The binder covered a surface of the target, a phosphoribosyltransferase domain-containing protein from the Patescibacteria group, that ran from a group of helices rich in aromatic side chains, across some loops, to neighbouring β-strands. It was a 91-residue minibinder and met this surface mainly with its second and third helices.

Target sequence: MQKYSWEQTEPIFNQLAKKIKASGFVPDYIIGIASGGLIPLYFLAKRLDDINNILTVTADSYECPKPQLDRKKNLRILYLPEIDLSGKKLLLVDDIAESGDTLKFMLQAIIDKYRPQIVKTATLGINTEKCTFRPDFWIIEEKGDWVVFPWEDDDNWPEYK

Starting binder sequence: QDSVDKALERLLEILKKFAKASDSNYERTFEMLAKLQQLLKVLIKKSDDGSDDEKYQKELQKAAHKAFNKAFSAMVKNDRKDRKKKKKKKN

Computed backbone of the complex, before any changes:
Amino acid sequence: MQKYSWEQTEPIFNQLAKKIKASGFVPDYIIGIASGGLIPLYFLAKRLDDINNILTVTADSYECPKPQLDRKKNLRILYLPEIDLSGKKLLLVDDIAESGDTLKFMLQAIIDKYRPQIVKTATLGINTEKCTFRPDFWIIEEKGDWVVFPWEDDDNWPEYK
Amino acid sequence: QDSVDKALERLLEILKKFAKASDSNYERTFEMLAKLQQLLKVLIKKSDDGSDDEKYQKELQKAAHKAFNKAFSAMVKNDRKDRKKKKKKKN
């Protein structure tokens, strides 16, 4: 487990924004995957200040209804906004691509629903051992089980558990 | 039922604060964003209990996500206005 402070995380947003700008990709919309991608979305959007259109999408996991060989969780869409994004350029943002499964699932759902011109993906980091679907842009590379950003520390929010 | 109603009420309260805020304080903004993220996690979990309230919970969840999306977008736009204002002062 690797815990990040705000002071360690803030430069990562600067580096990610710089990397996206240097690529020449200029999205029409920046889309964050709730809930883990919401704070990255906010701070990345502040640095990509020529992009005014910001959306959120939500996926959740659930256990397989039939207990088979593995207790695997499946993904489902909880919220996709009702908006016409056909032909638009989209940037999809999450906090970290651990396996990349959530990112891959949401990318396909967005393509299917909105038929955009192009979707590119960004995270703060990837897990180099587990990730089988890498985003287009990332900064940190971590091994191990998980990364804890300061907004994800449950000790800060006991009254909402 | 009661815990979902509390989460929605708290979400609406925070969204009202965001709609009125022009706050450039990163610590306060970070704290409010983390509260919104945690409330959204609570609303997500409640949608899977399978009760007769399932339709009500899904509509509540949809409304909460829509309201969150609007407030979040407004907050980012307000922060951009404050940043451009500071650039003009330095020129």

All structures, and all verdicts on whether binding rose, fell or held, were computed rather than measured. Each variant was built on, and compared with, the best design so far, called the working design. Substitutions always refer to the binder.

## Variant 1: position 80

R80I was predicted to be roughly neutral for binding. In the third helix, Arg80 had hydrogen-bonded to the backbone of target Ala45, Leu48 and Ile51. Isoleucine could not make these bonds and rested against target Asp50 and Asn52 instead, so the bonds appeared dispensable. The starting design remained the working design.

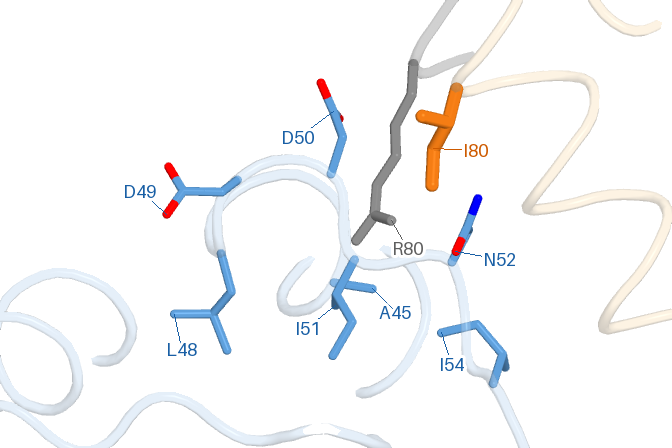
R80I near target Ala45, Leu48 and Asp49 to Asn52, with the old side chain gray, the new one orange and target residues blue. Each close-up shows one of several predicted models, with close polar atoms joined by dashes; only those that persist from model to model count as bonds in the text.

## Variant 2: positions 31, 62, 72 and 79

Where E31D, K62E, F72W and D79Y were made, predicted affinity slipped. The variant had no reliable pose and was dropped. Binder Phe72 had nestled among target Leu41, Tyr42 and Ile54, where tryptophan may have been too bulky, but the other substitutions could also have been responsible.

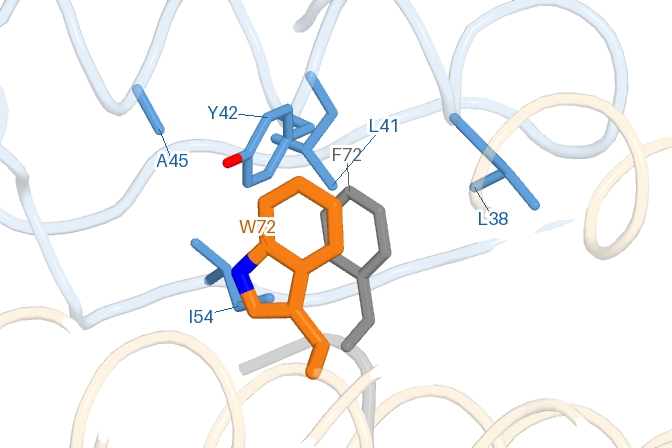
F72W beside target Leu41, Tyr42 and Ile54.

## Variant 3: position 80

Following R80Q, the modelled complex showed essentially unchanged binding. Glutamine replaced the arginine's hydrogen bonds with its own, to the backbone of target Asp50 and Ile51. With isoleucine also tolerated, this loop seemed not to need a positive charge at position 80. The working design stayed as it was.

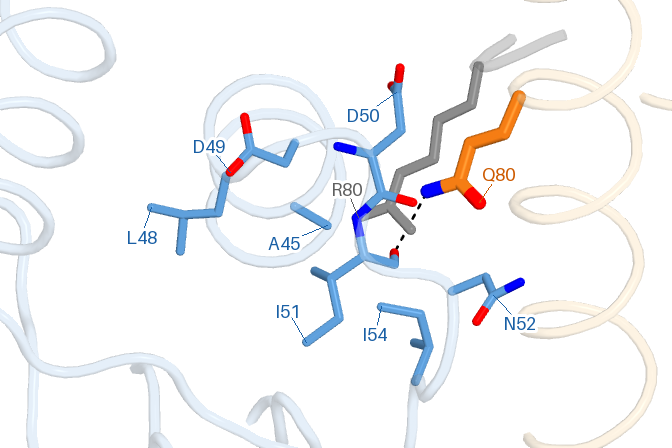
R80Q beside target Asp50, Ile51 and Asn52.

## Variant 4: position 40

With L40F in the binder, predicted binding went up. Leu40, in the second helix, had only grazed target Leu38, whereas phenylalanine packed against both Leu38 and Ala34. The larger ring probably filled spare nonpolar space. Binder His65 and Ser73 also gained hydrogen bonds to the backbone of target Thr56 and Asn52, respectively. This became the working design.

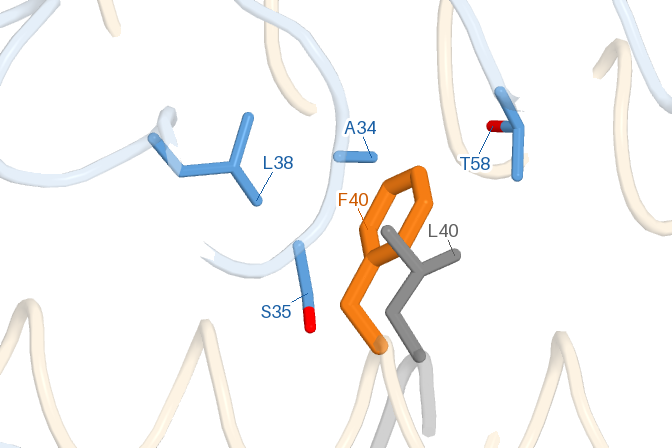
L40F beside target Ala34, Ser35 and Leu38.

## Variant 5: positions 38, 40, 62 and 72

Together, Q38V, F40Y, K62D and F72M compromised predicted affinity, and none was kept. No dependable pose emerged to show why. Tyrosine added a hydroxyl to the ring that had lain against target Ala34 and Leu38, and methionine removed the ring beside target Tyr42. Either might have disturbed nonpolar packing.

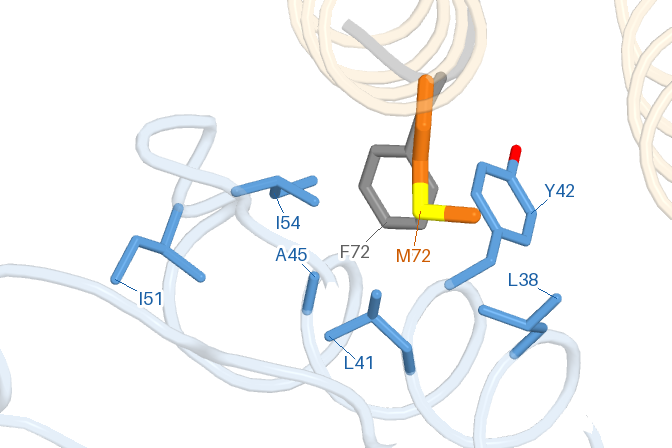
F72M among target Leu41, Tyr42, Ala45 and Ile54.

## Variant 6: positions 6, 41, 44 and 79

The set K6E, K41D, I44V and D79E was computed to be unfavorable for binding and was discarded. Binder Ile44 had packed against target Thr58, and binder Asp79 had formed a salt bridge with target Lys46. Shortening the first or lengthening the second could have spoiled the fit, as could reversing two lysine charges, but the pose was too uncertain to tell.

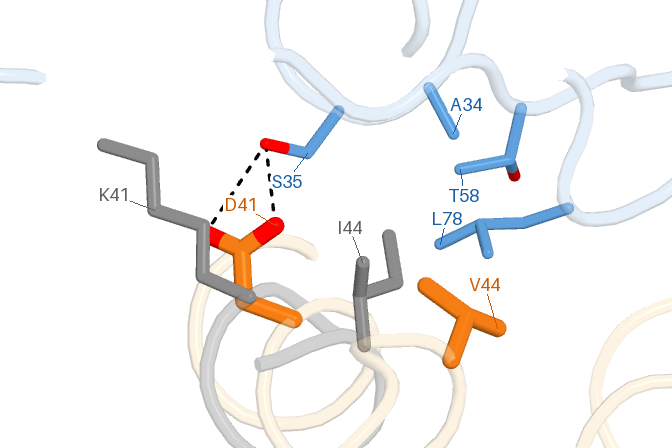
I44V and K41D near target Ala34, Ser35 and Thr58.

## Variant 7: positions 30, 38, 65 and 76

Where F30L, Q38V, H65E and V76L were introduced, predicted affinity fell sharply. No trustworthy pose was found, and the variant was dropped. Binder His65 had hydrogen-bonded to target Thr56 and Thr58, and a charged glutamate may have been costly to bury there. Binder Phe30 had lain against target Phe43, Pro150 and Trp151, however, so its replacement was another candidate.

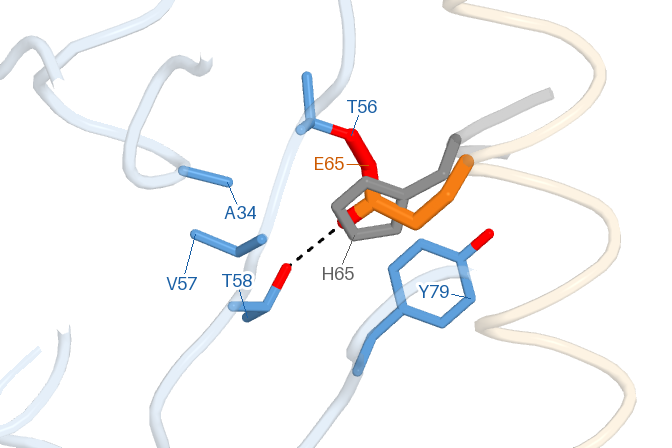
H65E beside target Thr56, Val57, Thr58 and Tyr79.

## Variant 8: positions 37 and 46

Following Q37M and K46E, the complex showed impaired binding in the prediction, and both were set aside. Binder Gln37 had touched target Ser35 and Ile39, while binder Lys46 had lacked a steady partner. Losing a polar group beside the serine might have mattered, but there was no reliable pose to confirm this.

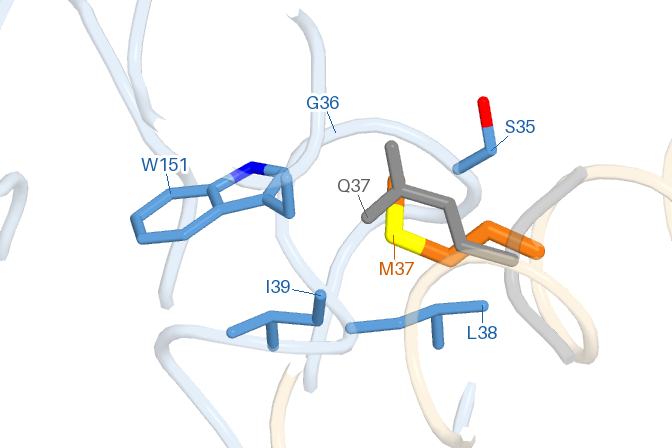
Q37M beside target Ser35, Ile39 and Trp151.

## Variant 9: positions 30 and 34

With F30M and A34T, predicted binding went up substantially. Binder Met30 kept the phenylalanine's contact with target Phe43 but exchanged Pro150 and Trp151 for Trp6 and Tyr42. Binder Thr34 packed against Trp151, which alanine had only brushed.

The flexible methionine and the larger threonine plausibly shared this aromatic patch more effectively, although neither was tested alone. Binder Tyr26 and Gln61 also gained hydrogen bonds to target Glu10 and Thr58, respectively. Both substitutions entered the working design.

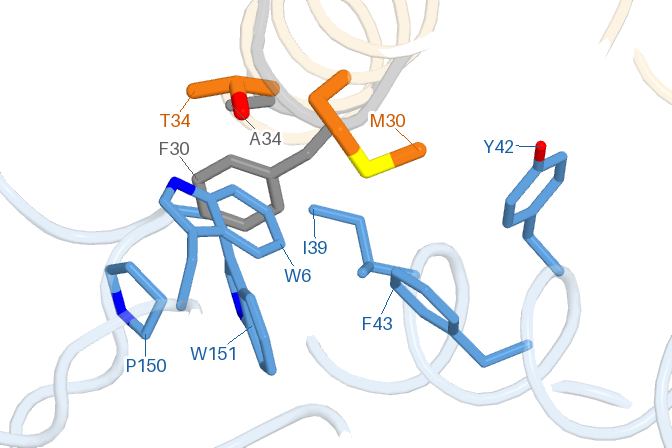
F30M and A34T among target Trp6, Tyr42, Phe43 and Trp151.

## Variant 10: positions 23, 39, 50 and 62

The combination of D23G, L39V, G50A and K62R severely compromised predicted affinity and was not kept. Binder Gly23 offered target Lys46 a backbone hydrogen bond in place of the aspartate's salt bridge, and the shorter Val39 lost hold of target Trp157. Binder Met30 also left target Tyr42. Binder Arg62 traded packing on target Tyr79 for a salt bridge with Glu82, which apparently did not compensate.

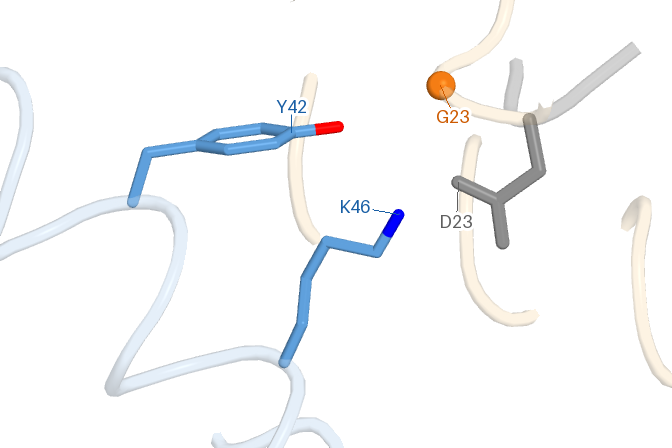
D23G near target Tyr42 and Lys46.

## Variant 11: positions 37, 54, 66 and 73

The set Q37H, E54L, K66Q and S73T was computed to be favorable for binding. Binder His37 kept the glutamine's contacts with target Ser35 and Trp151, reached Ile39 and Glu152 as well, and hydrogen-bonded to the Ser35 backbone. A polar ring seemed suited to this mixed site, though the credit could not be separated.

Binder Leu54 packed against target Arg76, which glutamate had scarcely reached, while positions 66 and 73 stayed peripheral. Binder Phe18 regained a contact with target Tyr42. All four substitutions were carried forward.

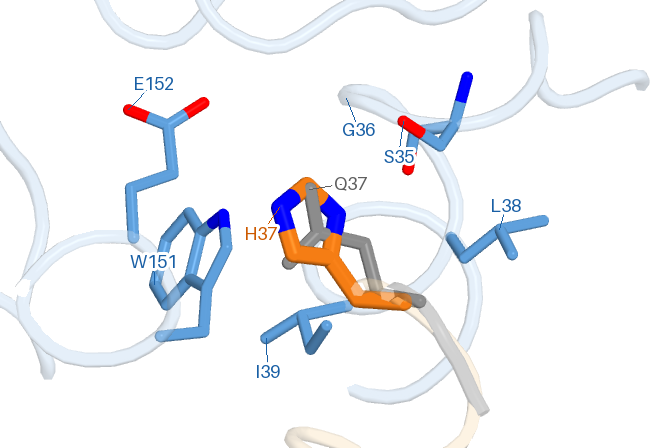
Q37H among target Ser35, Ile39, Trp151 and Glu152.

## Variant 12: positions 18 and 23

Where F18E and D23Q were made, predicted affinity dropped steeply. Binder Phe18, in the first helix, had packed against target Tyr42, and binder Asp23, in the following loop, had paired with target Lys46. Neither replacement held a contact, and binder Met30 also lost Tyr42. Removing both a nonpolar ring and a complementary charge probably loosened this region. The working design was retained.

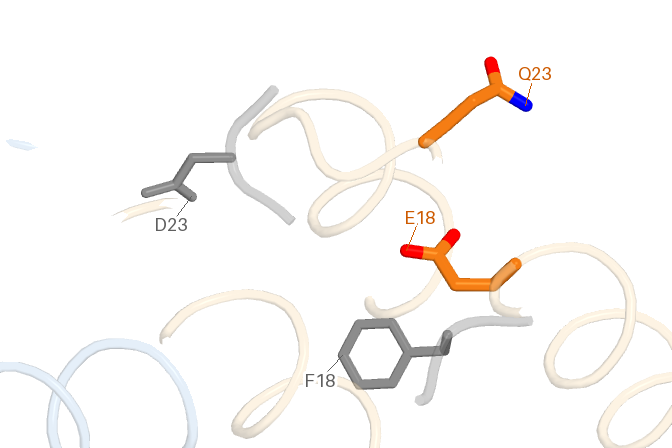
D23Q and F18E, with the old binder laid onto the new pose and no target residue close enough to draw.

## Variant 13: positions 44 and 80

Following I44L and R80Y, the modelled complex showed greatly impaired binding, and the pair was dropped. Binder Ile44 had fitted against target Ala34, Ser35 and Thr58, but the differently branched leucine merely skimmed Leu78. Binder Tyr80 stayed on target Asp50 and hydrogen-bonded to it.

Earlier tolerance at position 80 cast suspicion on I44L, although tyrosine was never tested alone. Farther away, binder Phe18 and Met30 lost target Tyr42, and the salt bridge from binder Asp23 to target Lys46 broke.

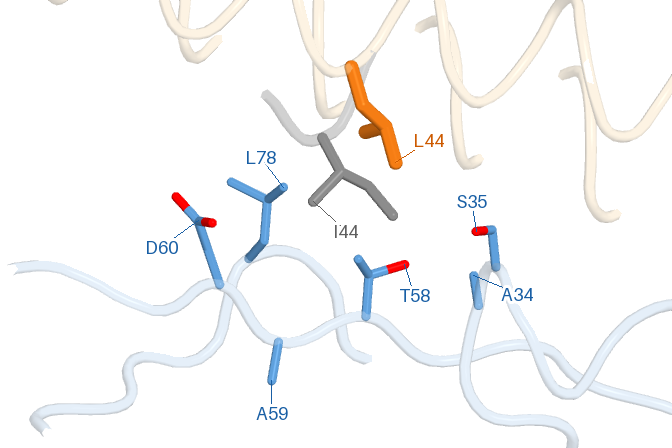
I44L near target Ala34, Ser35, Thr58 and Leu78.

## Variant 14: position 38

With Q38R, predicted binding stayed about where it was. Binder Gln38 had hydrogen-bonded to the backbone of target Trp151 and leaned on Trp157, while arginine made only glancing contact with Trp151 and Asp154. The glutamine's interactions therefore seemed to add little. The substitution was not adopted.

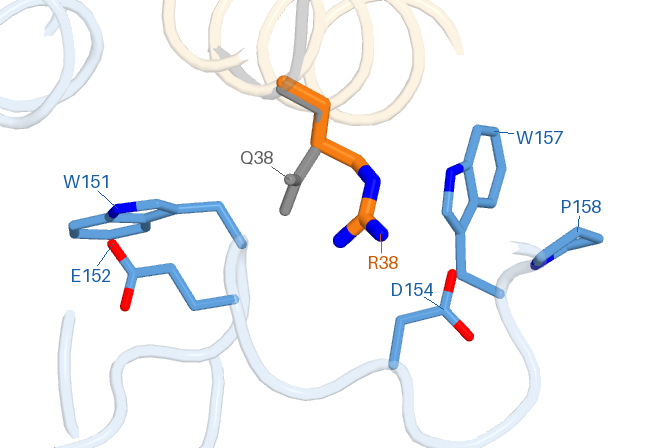
Q38R near target Trp151, Asp154 and Trp157.

## Variant 15: position 65

The H65N substitution largely spared predicted affinity. Asparagine lost the histidine's packing on target Thr56 and Val57 and its bond to the Thr56 backbone, but still hydrogen-bonded to the Thr56 and Thr58 side chains and touched Tyr79. An uncharged partner for those hydroxyls may have mattered more than a ring. The working design kept histidine.

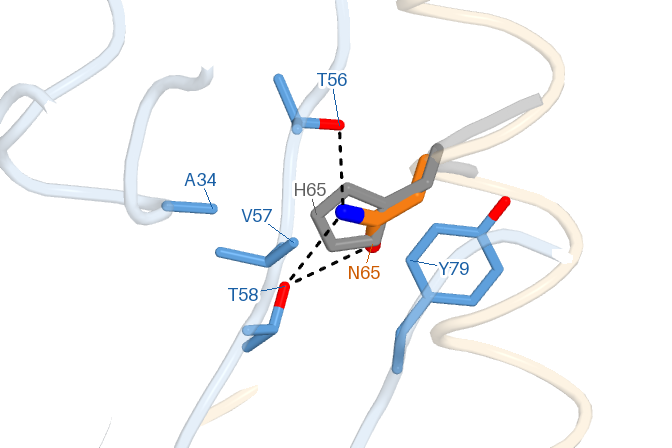
H65N beside target Thr56, Val57, Thr58 and Tyr79.

## Variant 16: positions 31 and 82

E31K with D82R was computed to be about neutral for binding. Neither position had a lasting target contact before or after, which probably explained why both charge reversals were tolerated. Neither was carried forward.

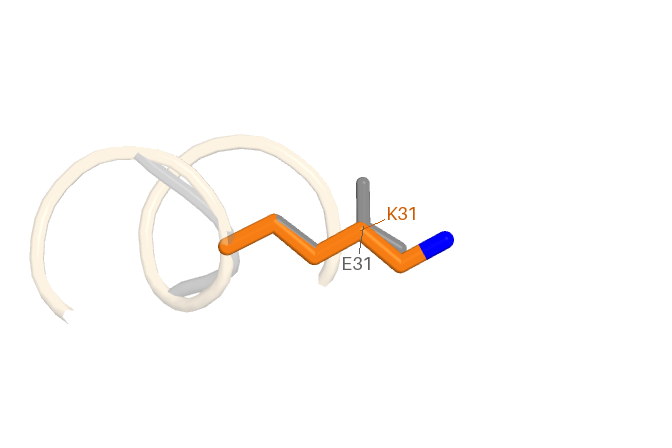
E31K, with no target residue close enough to draw.

## Variant 17: positions 18, 41, 61 and 79

Where F18L, K41R, Q61Y and D79S were made, predicted affinity fell a long way. Binder Leu18 still touched target Tyr42, Arg41 reached target Trp157, and Tyr61 kept a hydrogen bond to target Thr58 while packing more widely. Binder Ser79, however, gave up the salt bridge with target Lys46. Binder Met30 also lost target Tyr42, and binder His37 and Phe40 lost interactions with target Ser35. These losses may have outweighed the gains, and the variant was dropped.

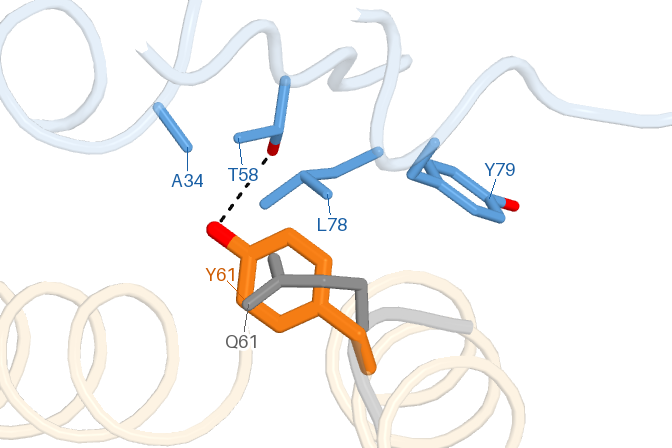
Q61Y beside target Thr58, Leu78 and Tyr79.

## What the predictions favored

The best design overall was variant 11, carrying F30M, A34T, Q37H, L40F, E54L, K66Q and S73T. Its modelled interface was confident, and its predicted binding was far better than that of the starting design.

Final binder sequence: QDSVDKALERLLEILKKFAKASDSNYERTMEMLTKLHQLFKVLIKKSDDGSDDLKYQKELQKAAHQAFNKAFTAMVKNDRKDRKKKKKKKN

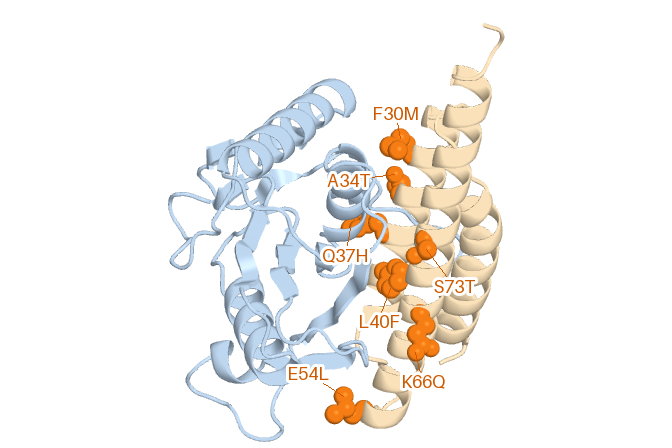
The whole final complex, with the target pale blue, the binder pale orange and side chains that differ from the start as orange spheres.

The predictions favored nonpolar cover for target Tyr42, supplied by binder Phe18, Met30, Leu33, Phe72 and Met75. Every posed variant that lost the Met30 contact fared much worse. They also favored phenylalanine at binder position 40 against target Leu38, the one gain traced to a single substitution. Evidence from combined changes supported Thr34 beside target Trp151, and His37 and Ile44 beside target Ser35.

Among polar contacts, the models favored acidic residues at binder positions 23 and 79 facing target Lys46, specifically aspartate, and histidine or asparagine at position 65 facing target Thr56 and Thr58. Binder positions 31, 38, 80 and 82 accepted some changes without predicted gain.

The changes to avoid, each implicated only alongside others, were removing those aspartates, replacing Phe18 or Phe72, reshaping Ile44, and placing an acid at position 65.